# Design review: a minibinder for an HU family protein

The target was the HU family DNA-binding protein from Acidithiobacillus ferridurans.

Target sequence: MNKQELISIITKTTNLSTANADAAVRALTEVISTALTNGDTVTISGFGTFATNERAARTGRNPATGESIEIPAKKAISFKPSKTLREAINT

Starting minibinder sequence: SSSEAEKILFILYVAAIILAMDAGDKESVRENAKAMQEDLKNASPKIQENVREVVKVVEKELQ

Backbone model:
């Protein structure tokens, strides 16, 4: 499962024990997921915001046939770093 | 220091990727991974290595 591989990479970045880092990441993602499902955003002051962003429905085109295809509206999950955090990585 | 900020930014992007994977949203997985690569392209070698590892996992997931 690719989620476990991502958690492993986070664990080695933190210097925490594997068990503690795994538990922290799972708790964090669960809390954020619940908030996003309820239509909320999660803002971490000084670090950034987790949100869903709306992508509008649109009509695409198959250039080979000219056939119209419909691309439905959907919500996209994103993290947007704060200006403070972005400036910190450039100093 | 910039090293700690780089770690934090990396961790927060990977959390967004995990959330997108849990939602089955491959486009969001791709978009968050791309944003991570751009924002950390000048990060320390250790962080760049960890970014490359995440990208490999993402590419495997999106195939």
């Amino acid at each position: 499962m690719n989620k476990q591989e991502l958690i492993s990479i986070i664990t080695k970045t933190t210097n925490l024990s594997t068990a503690n880092a795994d538990a922290a990441v799972r708790a964090l993602t669960e809390v954020i997921s619940t908030a996003l499902t309820n239509g909320d955003t999660v803002t971490i002051s000084g670090f950034g915001t987790f949100a869903t962003n709306e992508r509008a429905a649109r009509t695409g085109r198959n250039p080979a046939t000219g056939e119209s295809i419909e691309i439905p509206a959907k919500k996209a999950i994103s993290f947007k770093p704060s200006k403070t955090l972005r400036e910190a990585i450039n100093t | 220091s910039s090293s700690e900020a780089e770690k934090i930014l990396f961790i927060l992007y990977v959390a967004a990727i995990i959330l997108a994977m849990d939602a089955g949203d491959k486009e969001s997985v791709r978009e968050n991974a791309k944003a991570m690569q751009e924002d950390l392209k000048n990060a320390s070698p250790k962080i760049q290595e960890n970014v490359r590892e995440v990208v490999k996992v993402v590419e495997k997931e999106l195939q």

All structures and changes in binding described here were predicted by computation, and none was observed in an experiment.

## Step 1: Leu12Arg

Leu12, on the binder's first helix, lay against the target's Phe50 and Phe79. Replacing it with arginine made predicted affinity fall, and the starting design remained the incumbent, the best design so far. The variant could not be placed reliably on the target, probably because a charged group was costly to bury between aromatic rings that suited leucine.

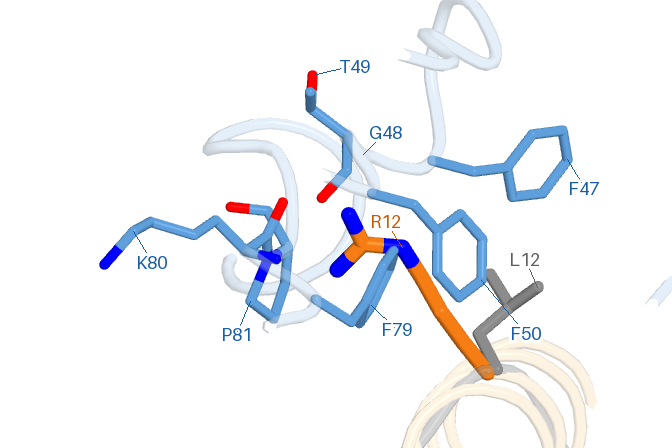
Leu12Arg laid onto the earlier design's pose near target Phe47, Phe50, Phe79 and Pro81, with the old side chain gray, the new one orange and target residues blue. Each close-up shows one of several predicted models, with close polar atoms joined by dashes; the text counts only contacts that most of the models share.

## Step 2: Val57Asn

Asparagine replaced Val57, which sat on the binder's third helix and touched the target's Asn2, Glu5 and Leu6. Predicted affinity fell. No dependable binding arrangement emerged, suggesting that a polar amide was a poor substitute for valine's methyl groups against Leu6.

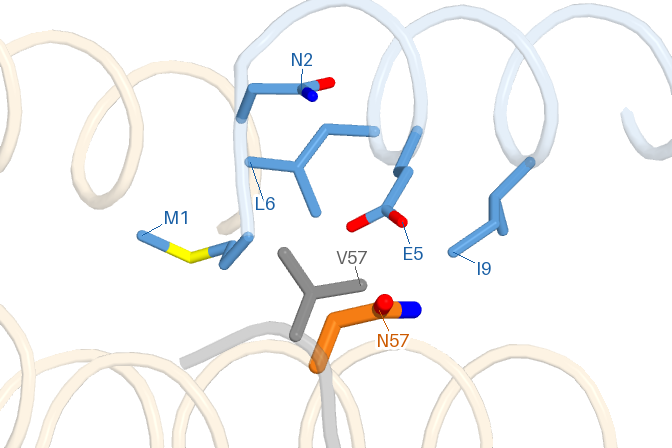
Val57Asn beside target Asn2, Glu5, Leu6 and Ile9.

## Step 3: Ala15Leu

Ala15, a first-helix residue in contact with the target's Phe50, became leucine. Predicted affinity rose, and this variant became the incumbent on which subsequent replacements were made. Leu15 kept the Phe50 contact and also reached the target's Val25, so it likely filled hydrophobic space that alanine had left empty.

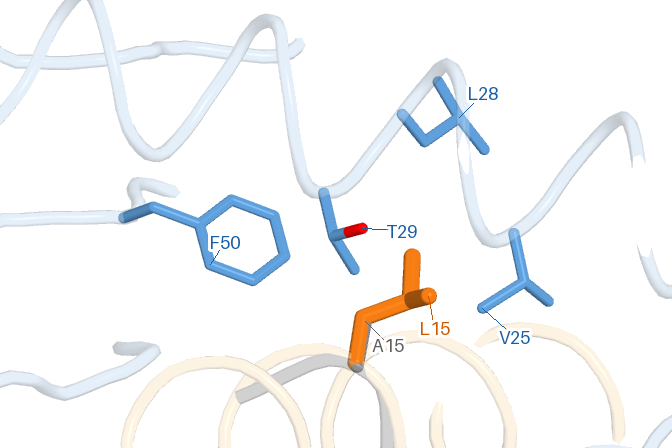
Ala15Leu among target Val25, Leu28, Thr29 and Phe50.

## Step 4: Glu53Ala

On the third helix, Glu53 rested on the target's Ile9 and formed a salt bridge with its Lys12. With alanine there, predicted affinity fell below the incumbent's. Ala53 still touched Ile9, but the salt bridge was gone. That loss apparently outweighed a new hydrogen bond elsewhere, between binder Ser28 and target Arg55.

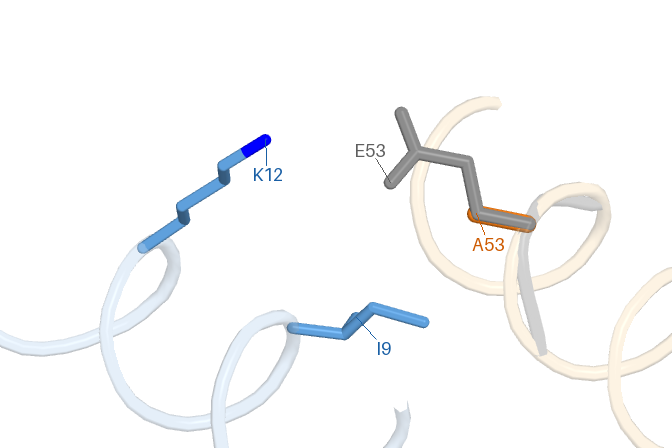
Glu53Ala with target Ile9 and Lys12.

## Step 5: Ser2Ala

Ser2, in the loop at the binder's N-terminus, only grazed the target's Ala88. Its replacement by alanine brought a fall in predicted affinity. Ala2 made glancing contact with target Ala88, Ile89 and Thr91, which did not explain the result.

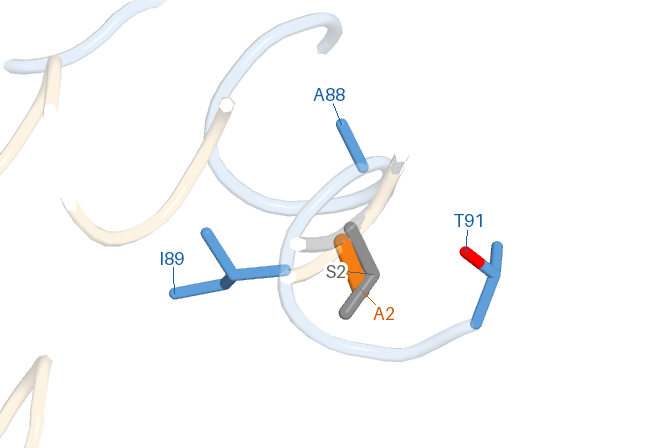
Ser2Ala near target Ala88, Ile89 and Thr91.

## Step 6: Ala5Thr

Threonine took the place of Ala5, which lay early in the first helix against the target's Ala88. Predicted affinity fell steeply, and the binder's position on the target became uncertain. The two helices may have approached too closely here to admit a branched side chain.

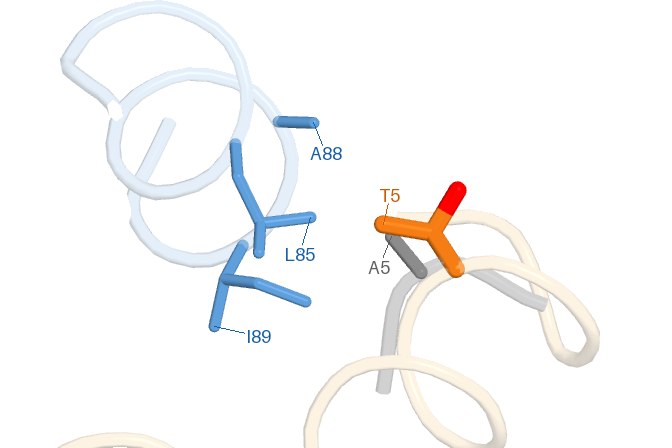
Ala5Thr facing target Leu85, Ala88 and Ile89.

## Step 7: Leu15Ser

The incumbent's Leu15, which touched target Val25 and Phe50, was changed to serine. Predicted affinity fell, so leucine stayed. Ser15 contacted Phe50 but no longer reached Val25. Both alanine and serine had thus fared worse than leucine, supporting the idea that this site rewarded a nonpolar side chain long enough to span the gap.

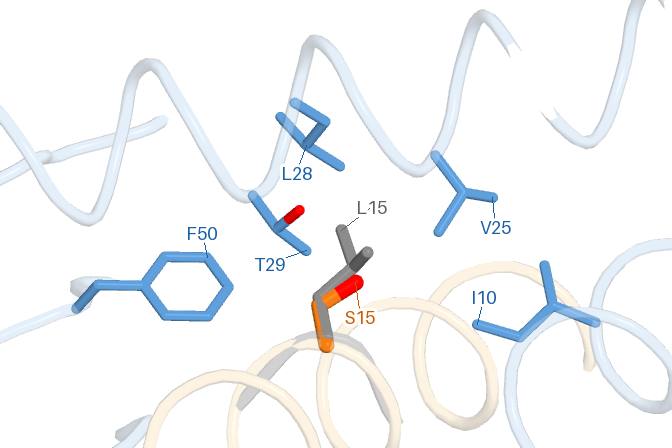
Leu15Ser among target Val25, Leu28, Thr29 and Phe50.

## Step 8: Glu61Arg

Glu61, near the end of the third helix, formed a hydrogen bond with the target's Asn2. When arginine reversed its charge, predicted affinity fell sharply. The modelled complex was too uncertain to assign new contacts. Plausibly the replacement removed a useful hydrogen-bond acceptor and brought positive charge near the target's N-terminus and Lys3.

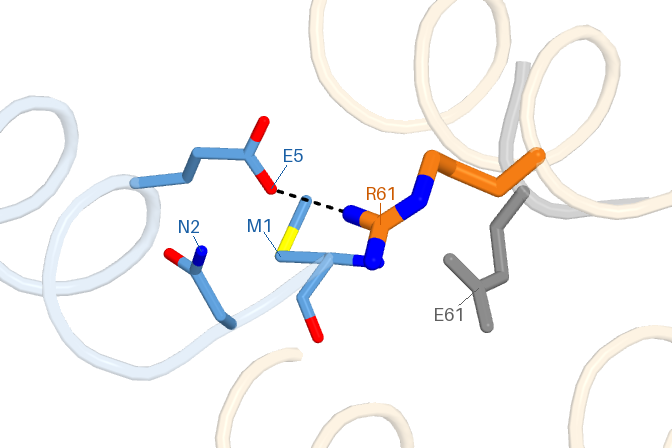
Glu61Arg beside target Met1, Asn2 and Glu5.

## Step 9: Met21Phe

Met21, late in the first helix, leaned on the target's Asn2 and Leu6. Phenylalanine in its place left predicted affinity essentially unchanged, and the incumbent kept methionine. The ring held on to Leu6 and exchanged Asn2 for target Met1. Binder Val57 and Glu61 also lost their contacts with Asn2, and Glu61 came close to the like-charged target Glu5. The new packing may have just offset these costs.

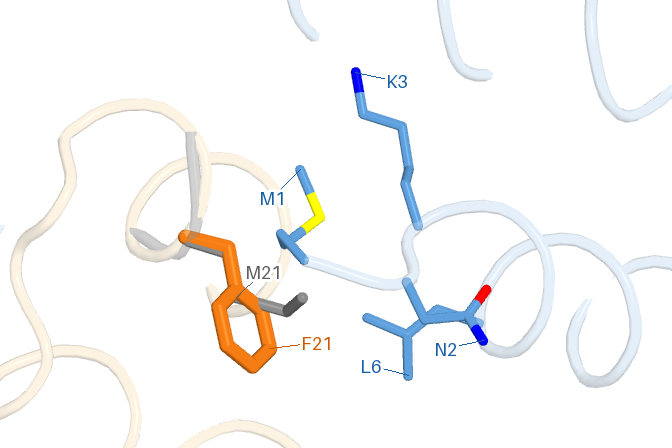
Met21Phe with target Met1, Asn2, Lys3 and Leu6.

## Step 10: Ala5Trp

Binder Ala5, whose methyl group met the target's Ala88, was replaced with tryptophan. A large fall in predicted affinity followed, with no trustworthy placement of the binder. As with threonine, crowding was the likely cause, since an indole ring needs far more room than a methyl group.

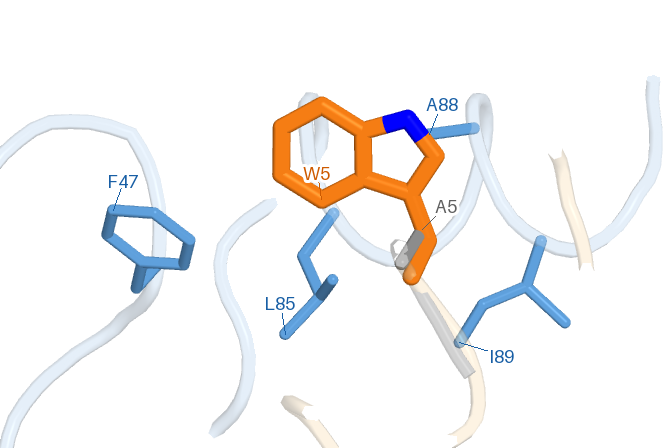
Ala5Trp near target Phe47, Leu85, Ala88 and Ile89.

## Step 11: Ile18Phe

Ile18 of the first helix nestled among the target's Lys3, Leu6 and Thr29. On its replacement with phenylalanine, predicted affinity fell far below the incumbent's. The prediction did not settle on a clear complex. Since both residues are hydrophobic, shape was the probable problem, with a broad, flat ring unable to fit where isoleucine had.

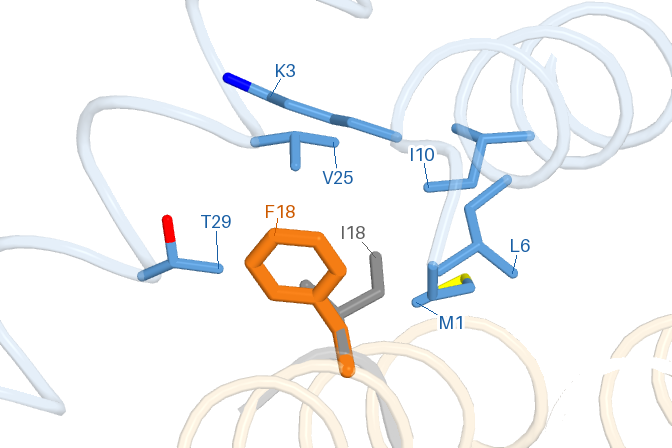
Ile18Phe among target Lys3, Leu6, Val25 and Thr29.

## Step 12: Val54Trp

Tryptophan replaced Val54, a third-helix residue lying against the target's Leu6 and Ile9. Predicted affinity fell heavily, and the new contacts could not be established. The bulky ring may have kept the binder's third helix from lying close to the target's N-terminal helix.

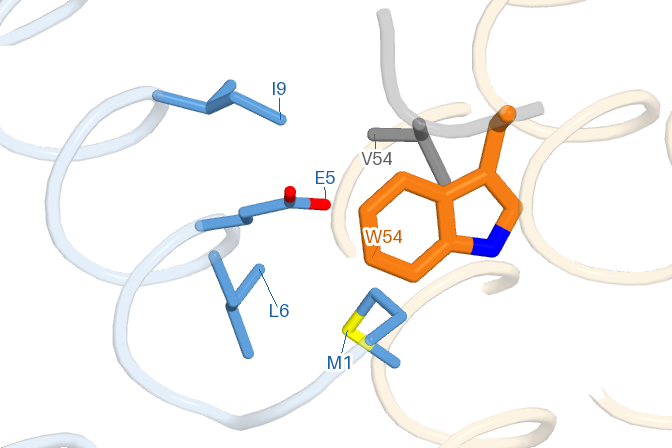
Val54Trp facing target Glu5, Leu6 and Ile9.

## Step 13: Ile17Phe

Ile17, on the first helix, merely brushed the target's Leu6 before it was changed to phenylalanine. The fall in predicted affinity was large, and the binding geometry was left unresolved. So light an original contact did not account for this. One possibility was that the ring disturbed packing among the binder's own helices.

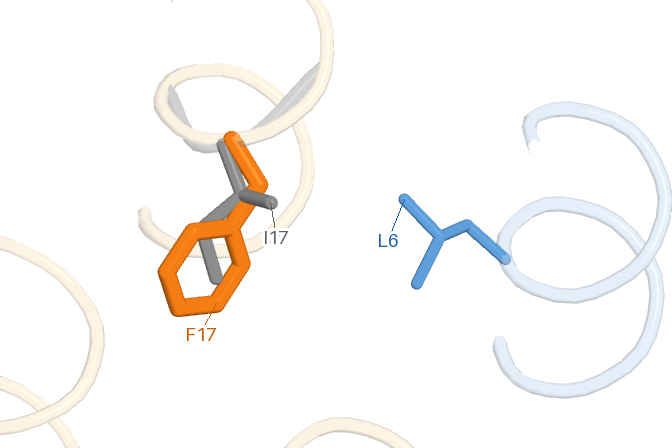
Ile17Phe next to target Leu6.

## Step 14: Glu61Lys

Binder Glu61, the hydrogen-bond partner of target Asn2, became lysine. Predicted affinity fell by a wide margin, and no convincing complex was obtained. Lysine and arginine differ in shape but had the same effect, which pointed to their positive charge or to the missing carboxylate. Without a neutral replacement, those explanations could not be separated.

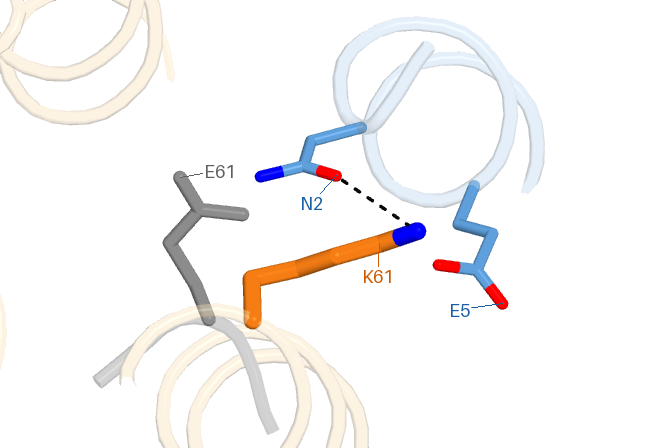
Glu61Lys with target Asn2 and Glu5.

## Step 15: Leu9Ala

Leu9, which extended from the first helix to the target's Pro81, Leu85 and Ile89, was shortened to alanine. Predicted affinity held about level, and the replacement was not carried forward. Ala9 still touched Leu85 and Ile89 but lost Pro81. Elsewhere, binder Ala16 gained contact with target Phe79, while binder Leu40 reached Ile89 and binder Glu6 left it. Small adjustments across the interface seemed to compensate for the missing bulk.

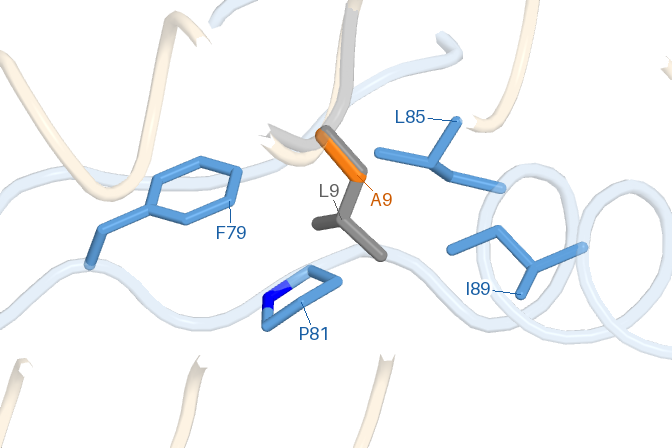
Leu9Ala near target Phe79, Pro81, Leu85 and Ile89.

## Step 16: Ala5Ile

Isoleucine was substituted for binder Ala5 at its contact with the target's Ala88. Predicted affinity fell steeply, leaving the binder's orientation in doubt. Polar, aromatic and aliphatic replacements had now all done badly here, so their greater size was the simplest shared explanation.

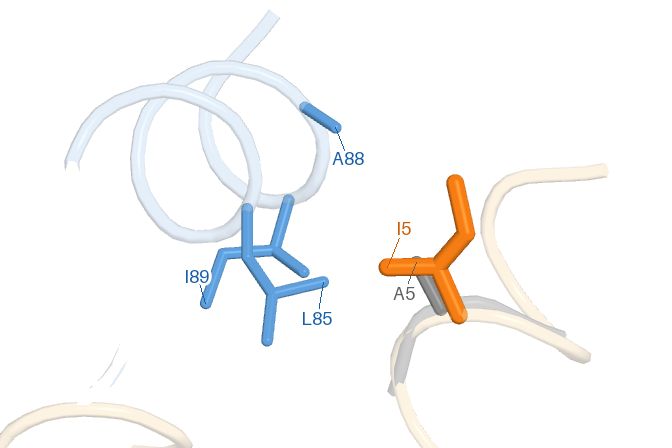
Ala5Ile beside target Leu85, Ala88 and Ile89.

## Step 17: Ala16Leu

Ala16, a first-helix residue resting on the target's Phe50, was replaced with leucine. This produced a large fall in predicted affinity, and the variant had no well-defined place on the target. The same replacement had helped at position 15, but neighbouring helix residues point about 100 degrees apart. Position 16 probably faced the target's strands with little space to spare.

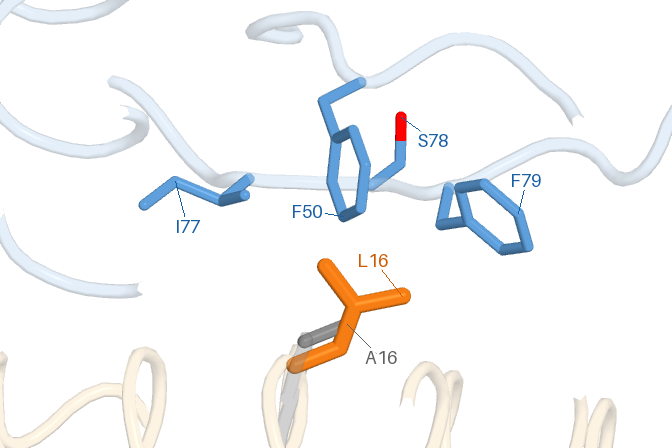
Ala16Leu facing target Phe50, Ile77, Ser78 and Phe79.

## Step 18: Asn50Arg

Asn50, on the binder's third helix, touched the target's Ile9 and formed a hydrogen bond with its Thr13. With arginine there, predicted affinity rose sharply, and the variant became the incumbent. Arg50 gave up the hydrogen bond, kept Ile9 and added contact with target Lys12. Farther away, binder Met21 and Asp22 gained packing against target Lys3.

Arginine's long aliphatic stem may have covered the target's N-terminal helix better and helped seat the binder along it. Because Lys12 was also positive, that new contact was no salt bridge, and the contacts only partly explained the size of the gain.

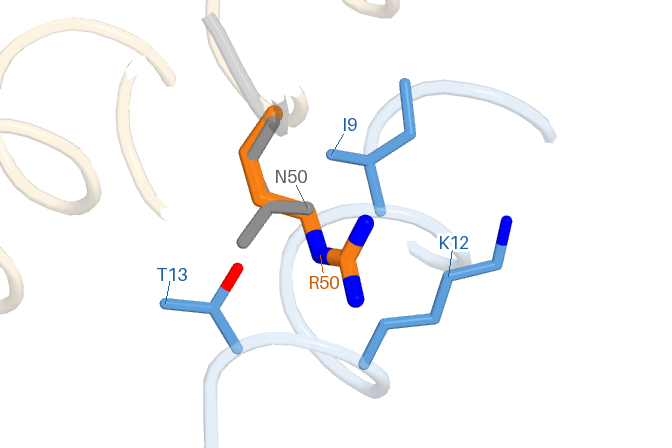
Asn50Arg with target Ile9, Lys12 and Thr13.

## The resulting design: Ala15Leu + Asn50Arg

The best design overall carried Ala15Leu + Asn50Arg. Its predicted affinity was far above that of the starting design, and its interface was modelled with confidence.

Final sequence: SSSEAEKILFILYVLAIILAMDAGDKESVRENAKAMQEDLKNASPKIQERVREVVKVVEKELQ

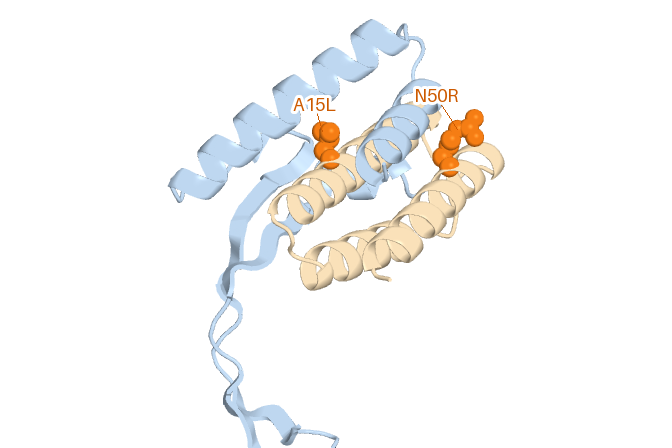
The whole final complex, with the target pale blue, the binder pale orange and the side chains of Ala15Leu + Asn50Arg as orange spheres.

## What the predictions favored against this target

The predictions favored a largely hydrophobic first helix whose side chains matched the available space. Leucine suited binder position 12, against target Phe50 and Phe79, and position 15, where it reached target Val25. Isoleucine suited position 18, while positions 5 and 16 did best with alanine. Binder Ile8, Tyr13 and Leu19 also packed against the target but were never varied. Position 9 tolerated alanine and position 21 phenylalanine, without clear gain.

Along the target's N-terminal helix, the predictions favored compact valines at binder positions 54 and 57, flanked by long charged residues: Arg50 against target Ile9 and Lys12, Glu53 paired with Lys12, and Glu61 bonded to target Asn2. The binder's second helix added salt bridges to target Arg55 and Arg86 and hydrogen bonds to the backbone of target Ile77 and Phe79, although no step tested their value.

The changes to avoid, as judged by predicted affinity, were above all extra bulk at binder positions 5, 16, 17, 18 and 54 and a positive residue in place of Glu61. Polar or charged side chains at 12, 15 and 57 were also disfavored, as was alanine in place of Glu53 or Ser2.